Student: Which surface of the target, a diacylglycerol kinase from Rhodobacterales, does this 68-residue minibinder cover?

The target is: MNHGSKHCVILNEGAGDQACLSARLDMLESTMSQHGLRADFRVLSGNKNVDPGTVAQEAVQDGYTELVAAGGDGTVAAVAGVAWRSGTSLGVLPMGTFNFFARSLGIPEEMGEAMTVLARGQTRQVELGLMNDLVFLNNASIGLYPAILEQREGIYDRWGRSRLAAYGSVPGVLLGRHRIMRLDIQSDGESHRRRTALAFVCNSAFQLRQYGIEAEDEIAAGKFALLTSRRGDRRDLLRAAWRLARGKPRKTEDFDLIFGREIVIDLGCDRCTTALDGEKREAEPTLRFTKAPGGLAVIVPEAGSDAA

The starting binder is: MEELLRRAEEAVREILRELVVDPDKHQIVIYLRPSVSPSGKERLRVRVEVYRDGRPAGLRRSVDLEEE

Co-folded model of the target and the binder:
């Protein structure tokens, strides 16, 4: 019942060339102790990691009142979903490559500074996205783009840094068949119809800014931004997706924007690929996007702490 | 605690040999619970639990380590 600590750190070790478990944990424990924090740790290790959400759910059942996600955006999303459903607070120790969620909240990527936030920060209520019953932090994508990301990441992770293996996947994906989807869209009671190969639902003003899109007011009002690619040939679609990824979209030429607090998308095909925060999911015929009720308490830097 | 964590890594390796795990089918979750004895010595409870298909497989071992 009582575990002596309020915090449980879910650490996704991942596959890699880490020297040893003890060196990383000692750094984390020492840094936490210096800030007056005590925590229990649950370390995911092995060739195929268990879902961090499963481990986080067990921690909630064991009575921890604060979950700490130590890892990249995928680990953070899994633990955040559990924290939201259970009403526990979430802390974040960003240890991934991009750390979009942490960066969007002002959480530093340097470990000592991130620990200061855990020790002395304040909670902020954060609105999470739901696609049907699945939580996402930053975005959901439908169509061509998720397949490209999955192919590159899978090959790179499996064969290390072999350039031949990495190059082998790109031509196959680029030359693969793309599918034009006929989307019936309901956005806050307004009907829209689109024919597109790529749809992208964003929940993060920070991520939209990285794409070169200003939407702070709409996101602050609790809306999603739905981007659909304009119809064009394959090369136009790939160029538009590339420009978006580089933060330089041609706003009126590449994508249409639709905002709404609730967005319902009826897909024209059962075999479309979807992804939540970069992780592939099977497509359901109807996708409903809503905000998670009640939000999630996330430990973030104090307002104005960056001035001191 | 640094020495306890080093000993924990050694203990985890020994436990994994005893459990005869299959790295292609099994996943490992390592539970670490630090504490302090009544005499002020650092303690660390280490548990290794084996998962299969994302669920506990009923294979687990624990060891309690204490500062010497």
């Amino acid at each position: 019942m009582n575990h002596g600590s309020k915090h449980c750190v879910i650490l996704n070790e991942g596959a890699g060339d880490q020297a040893c478990l003890s060196a990383r944990l000692d750094m984390l424990e020492s840094t936490m102790s210096q800030h007056g924090l005590r925590a229990d740790f649950r370390v995911l290790s092995g060739n195929k990691n268990v879902d961090p959400g499963t481990v986080a759910q067990e921690a909630v059942q064991d009575g921890y009142t604060e979950l700490v996600a130590a890892g990249g955006d995928g680990t953070v999303a899994a633990v955040a979903g559990v924290a939201w459903r259970s009403g526990t607070s979430l802390g974040v120790l960003p240890m991934g490559t991009f750390n979009f969620f942490a960066r969007s909240l002002g959480i530093p990527e340097e470990m000592g500074e991130a620990m200061t936030v855990l020790a002395r920060g304040q909670t902020r209520q954060v609105e999470l996205g739901l696609m049907n019953d699945l939580v996402f932090l930053n975005n959901a994508s439908i169509g061509l783009y998720p397949a490209i990301l999955e192919q590159r990441e899978g090959i790179y992770d499996r064969w290390g840094r072999s350039r031949l293996a990495a190059y082998g996947s790109v031509p196959g994906v680029l030359l693969g068949r793309h599918r034009i989807m006929r989307l019936d869209i309901q956005s806050d009671g307004e009907s829209h119809r689109r024919r597109t190969a790529l749809a992208f639902v964003c929940n993060s003003a920070f991520q939209l800014r990285q794409y070169g899109i200003e939407a702070e007011d709409e996101i602050a009002a609790g809306k999603f931004a739905l981007l659909t690619s304009r119809r064009g040939d394959r090369r136009d679609l790939l160029r538009a997706a590339w420009r978006l990824a580089r933060g330089k979209p041609r706003k009126t030429e590449d994508f249409d924007l639709i905002f709404g607090r609730e967005i319902v998308i009826d897909l024209g095909c059962d075999r479309c690929t979807t992804a939540l925060d970069g992780e592939k999911r099977e497509a359901e015929p109807t996708l409903r996007f809503t905000k998670a009720p009640g939000g999630l308490a996330v430990i973030v830097p104090e307002a104005g702490s960056d001035a001191a | 605690m640094e020495e306890l964590l080093r000993r924990a890594e050694e203990a985890v390796r020994e436990i994994l040999r005893e459990l005869v795990v299959d790295p292609d089918k099994h996943q490992i979750v390592i539970y670490l619970r630090p504490s302090v004895s009544p005499s002020g010595k650092e303690r660390l409870r280490v548990r290794v639990e084996v998962y299969r298909d994302g669920r506990p497989a009923g294979l687990r071992r624990s060891v309690d380590l204490e500062e010497e």

Tutor: It covers a strand edge, the flanking helices and a nearby loop. The binder's first strand pairs with the backbone of target F41, V43 and S45, while its helix lies against target S22, L25 and D26. Every structure here, and every verdict on binding, is computed rather than measured. Each variant is compared with the incumbent, the best design so far.

Student: Binder R33, in the first strand, touches target H3 and forms a salt bridge with target D40. Should R33→N be avoided?

Tutor: Yes, predicted binding drops sharply, and no reliable complex emerges. Asparagine probably lacks the reach and charge to engage D40.

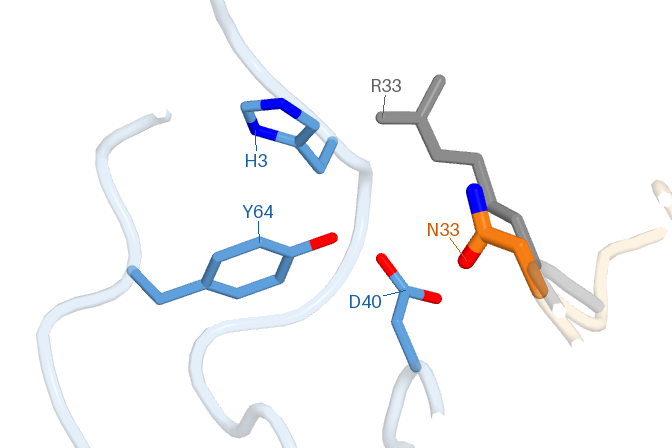
R33→N overlaid on the incumbent's pose near target H3, D40 and Y64, with the old side chain gray, the new one orange and target residues blue. Here and below, any dashes link polar atoms that lie close in one sampled model; the text goes by what most predictions agree on, which may be fewer bonds.

Student: Is R33→D, at that same salt bridge, favourable or unfavourable?

Tutor: Strongly unfavourable in the prediction, with the binder's placement uncertain. Aspartate removes the positive charge and may also repel target D40.

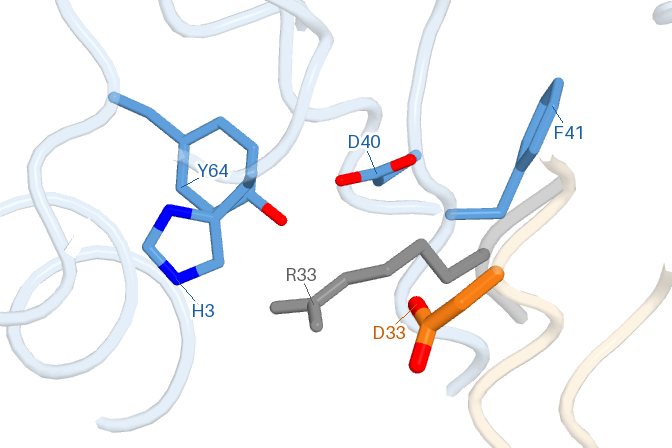
R33→D overlaid near target H3, D40 and F41.

Student: Binder L5, in the helix, rests against target S22, L25 and D26. True or false: L5→S would boost affinity.

Tutor: False; predicted affinity falls steeply, leaving no trustworthy contacts. Small, polar serine probably cannot cover the patch around target L25.

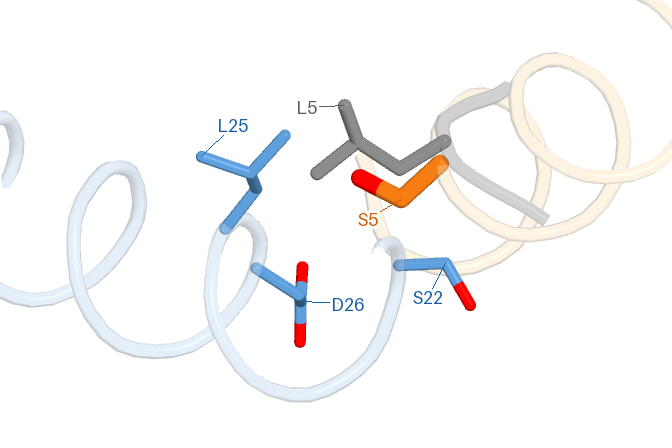
L5→S overlaid near target S22, L25 and D26.

Student: Binder V29, in the first strand, touches target V55. Does V29→R make the association less stable?

Tutor: Yes, the modelled association is far less stable, with no settled arrangement. A long, charged side chain likely fits this hydrophobic spot poorly.

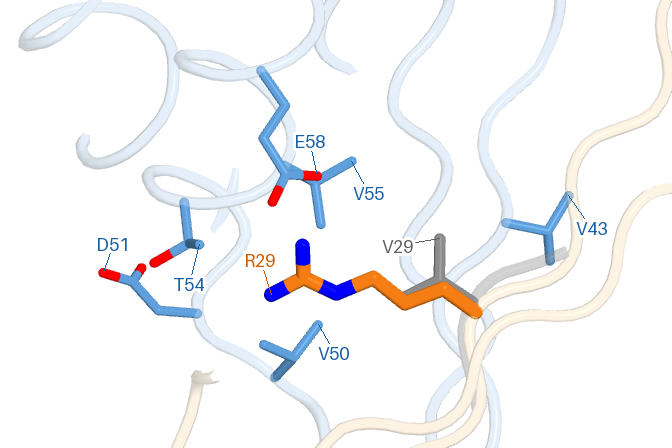
V29→R overlaid near target V50, V55 and E58.

Student: Binder L32 pairs with the backbone of target F41, and its side chain meets target L25 and F41. Should L32→D be avoided?

Tutor: Yes, computed binding drops greatly, and the docking is unreliable. Burying a charge against those nonpolar residues is probably costly.

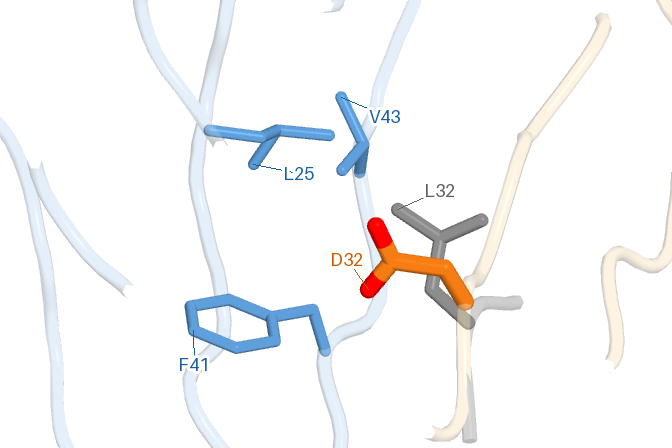
L32→D overlaid near target L25, F41 and V43.

Student: Binder R6, early in the helix, only grazes target S22. Is R6→P favourable or unfavourable?

Tutor: Favourable, by prediction, so this variant becomes the incumbent. P6 makes no lasting target contact, and binder E2 loses its contacts with target D26, including a backbone hydrogen bond. Separating those two negative charges may help, though the contacts don't establish the cause.

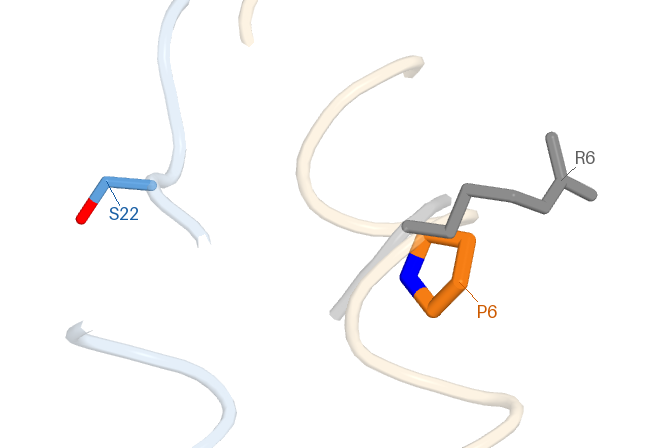
R6→P beside target S22.

Student: Binder A8, also in the helix, has no consistent target contact. True or false: A8→L would raise affinity.

Tutor: False; expected affinity is much lower, with no dependable complex. The contacts don't explain it, but leucine might crowd the binder's own fold.

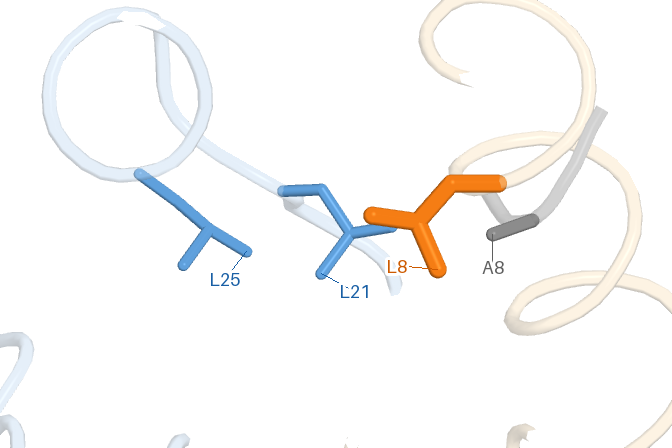
A8→L overlaid near target L21 and L25.

Student: Binder P34, in the first strand, brushes target A39 and D40. Does P34→V destabilize the association?

Tutor: Yes, severely in the prediction, and the binder's position becomes doubtful. With so little contact to lose, proline's restraint on the backbone may be what matters.

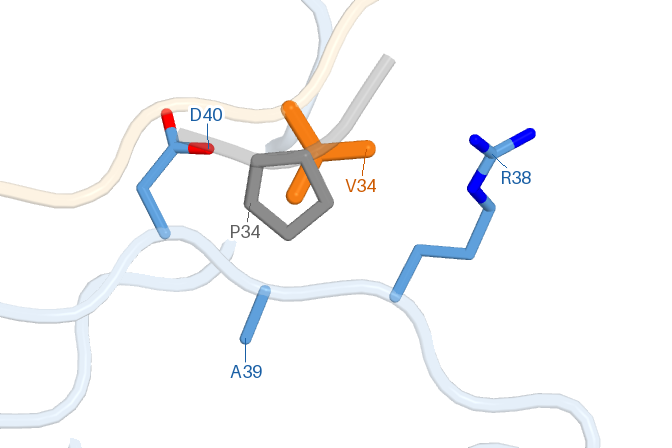
P34→V beside target R38, A39 and D40.

Student: Binder V21 sits in a loop, without a regular partner on the target. Should V21→K be avoided?

Tutor: Yes, predicted binding is far weaker, and no clear binding mode remains. No direct contact accounts for this; perhaps valine supports the loop's shape.

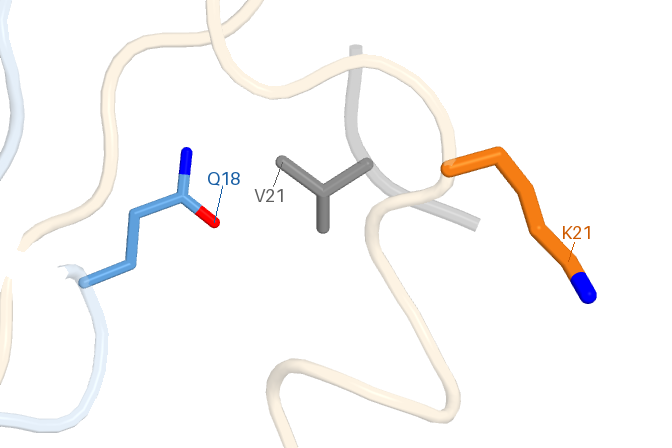
V21→K overlaid near target Q18.

Student: Binder Y31, in the first strand, lies against target R42. Is Y31→D favourable or unfavourable?

Tutor: Very unfavourable, as modelled, with no credible placement. Aspartate could attract arginine, but that apparently cannot replace the ring's broad packing surface.

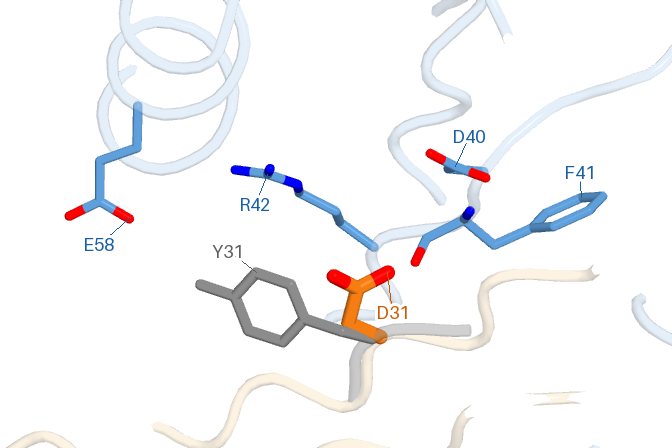
Y31→D overlaid near target D40, R42 and E58.

Student: Binder I30 touches target L21 and pairs with the backbone of target V43. True or false: I30→V would boost affinity.

Tutor: False; computed affinity plunges, and the interface is undefined. Valine suits strands and can make the same backbone bonds, so the missing methylene group may matter for packing.

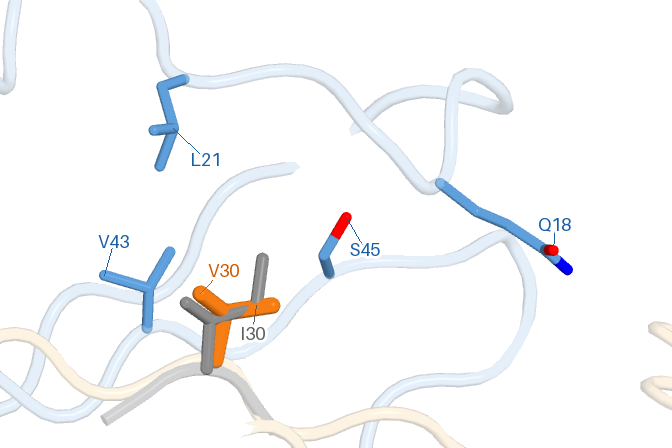
I30→V overlaid near target L21, V43 and S45.

Student: In this incumbent, binder R33 rests against target D40. Does R33→L make the association less stable?

Tutor: Yes, far less stable by prediction, without a convincing complex. Leucine fares like asparagine and aspartate, suggesting that arginine's length, charge or both are needed.

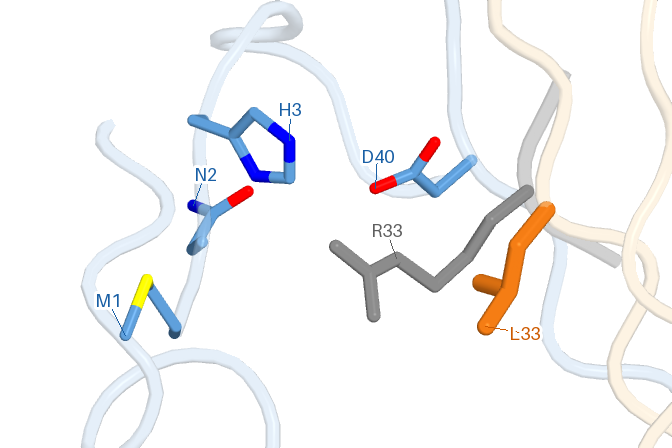
R33→L overlaid near target H3 and D40.

Student: Binder E49, in the second strand, makes no sustained target contact. Should E49→T be avoided?

Tutor: No, it boosts predicted binding and joins R6→P in the incumbent. T49 also stays off the target, but elsewhere binder E9 meets target C20, binder R13 forms a salt bridge with target D17, and binder H26 gains a backbone hydrogen bond to target Q18. Threonine suits strands, so it may help indirectly by steadying the fold.

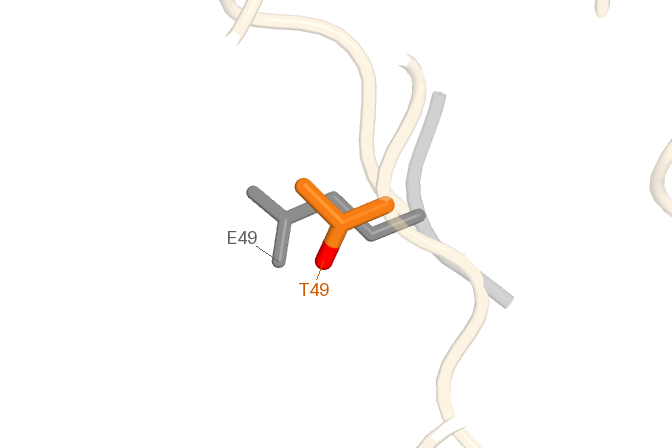
E49→T, with no target residue near enough to draw.

Student: Binder Y51, in the second strand, touches target V50 and hydrogen-bonds to target E58. Is Y51→I favourable or unfavourable?

Tutor: Unfavourable by a wide margin in the prediction, with the docking left uncertain. Isoleucine has no hydroxyl for E58 and probably lacks the ring's reach.

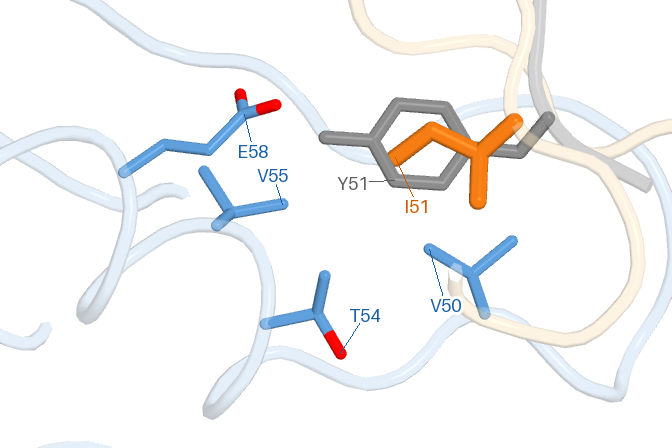
Y51→I beside target V50, V55 and E58.

Student: Binder E2, in the opening loop, only skims target D26. True or false: E2→S would raise affinity.

Tutor: False; predicted affinity stays about level, so the incumbent keeps E2. Serine skims D26 too, while binder E9 loses its packing with target C20 and L21, and binder V12 with target A19. Those contacts and the charge on E2 seem to have little net effect.

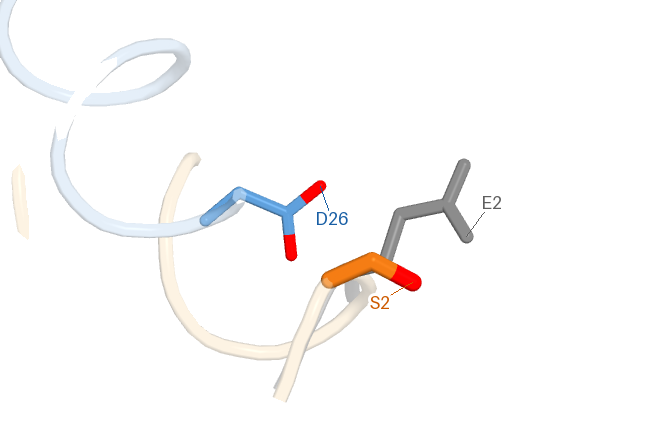
E2→S beside target D26.

Student: Binder L5 now leans on just target D26. Does L5→F make the association less stable?

Tutor: No, the modelled association becomes more stable, and the mutation is carried forward. F5 spans target S22, L25, D26 and E29. Binder E2 regains its backbone hydrogen bond to target D26, while binder P6 touches target S22 and binder E9 hydrogen-bonds to it. Packing with target A19, C20 and L21 is lost. The ring probably covers this helix more fully than leucine, which fits serine's poor showing.

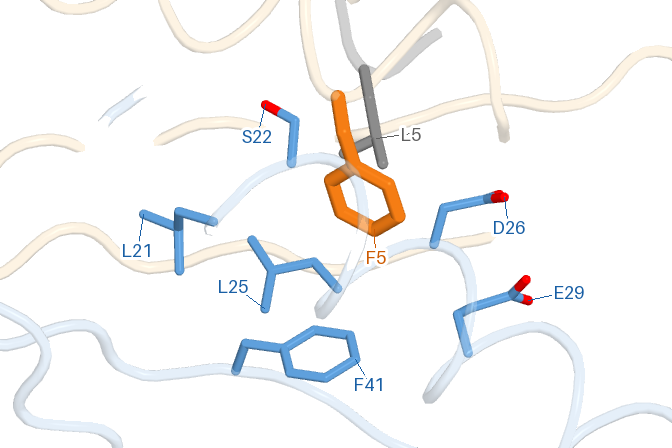
L5→F beside target S22, L25, D26 and E29.

Student: Binder L19, in a loop, has no persistent target contact. Should L19→Y be avoided?

Tutor: Not necessarily; it's predicted to be neutral, and the incumbent stands. Tyrosine finds no steady partner either, though binder E2 gains packing against target D26. The position probably lies too far from the interface to contribute.

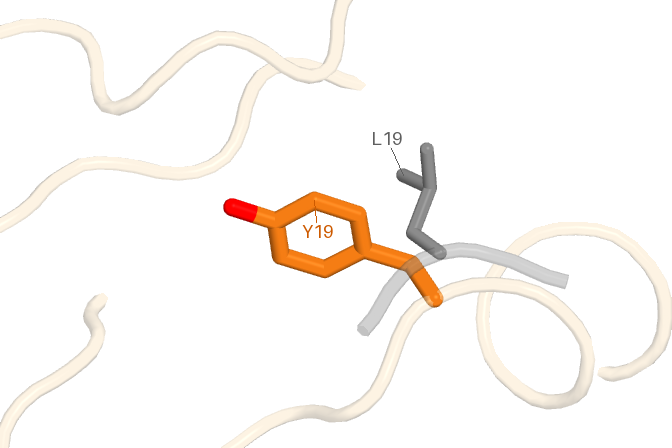
L19→Y, with no target residue near enough to draw.

Student: Which design is best overall?

Tutor: The one carrying L5→F/R6→P/E49→T. It is predicted to bind far better than the start, with a confidently modelled interface.

Its sequence is: MEELFPRAEEAVREILRELVVDPDKHQIVIYLRPSVSPSGKERLRVRVTVYRDGRPAGLRRSVDLEEE

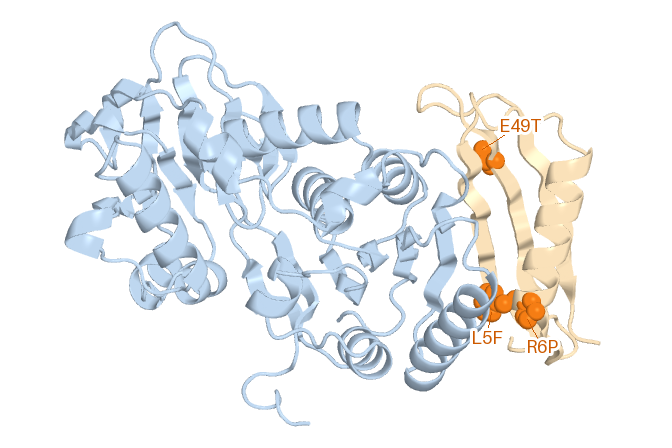
The whole final complex, with the target pale blue, the binder pale orange and the side chains of L5→F/R6→P/E49→T as orange spheres.

Student: So what does this target want from a binder?

Tutor: The predictions favour a strand whose I28, I30 and L32 pair with the backbone of target S45, V43 and F41. Along it, they favour hydrophobic side chains at binder 29, 30 and 32, tyrosine at 31 against target R42, arginine at 33 for target D40, and proline at 34. Binder Y51 adds a ring for target V50 and a hydroxyl for target E58.

Against the target helix around L25, they favour a large aromatic residue at binder 5. Binder P6 and T49 help too, probably indirectly, while positions 2 and 19 tolerate the mutations tried.

They disfavour charged replacements at binder 29, 31 and 32, smaller side chains at 5, 30 and 51, and giving up R33 or P34. Binder A8→L and V21→K also fare badly, so a residue without target contacts is not automatically free to change.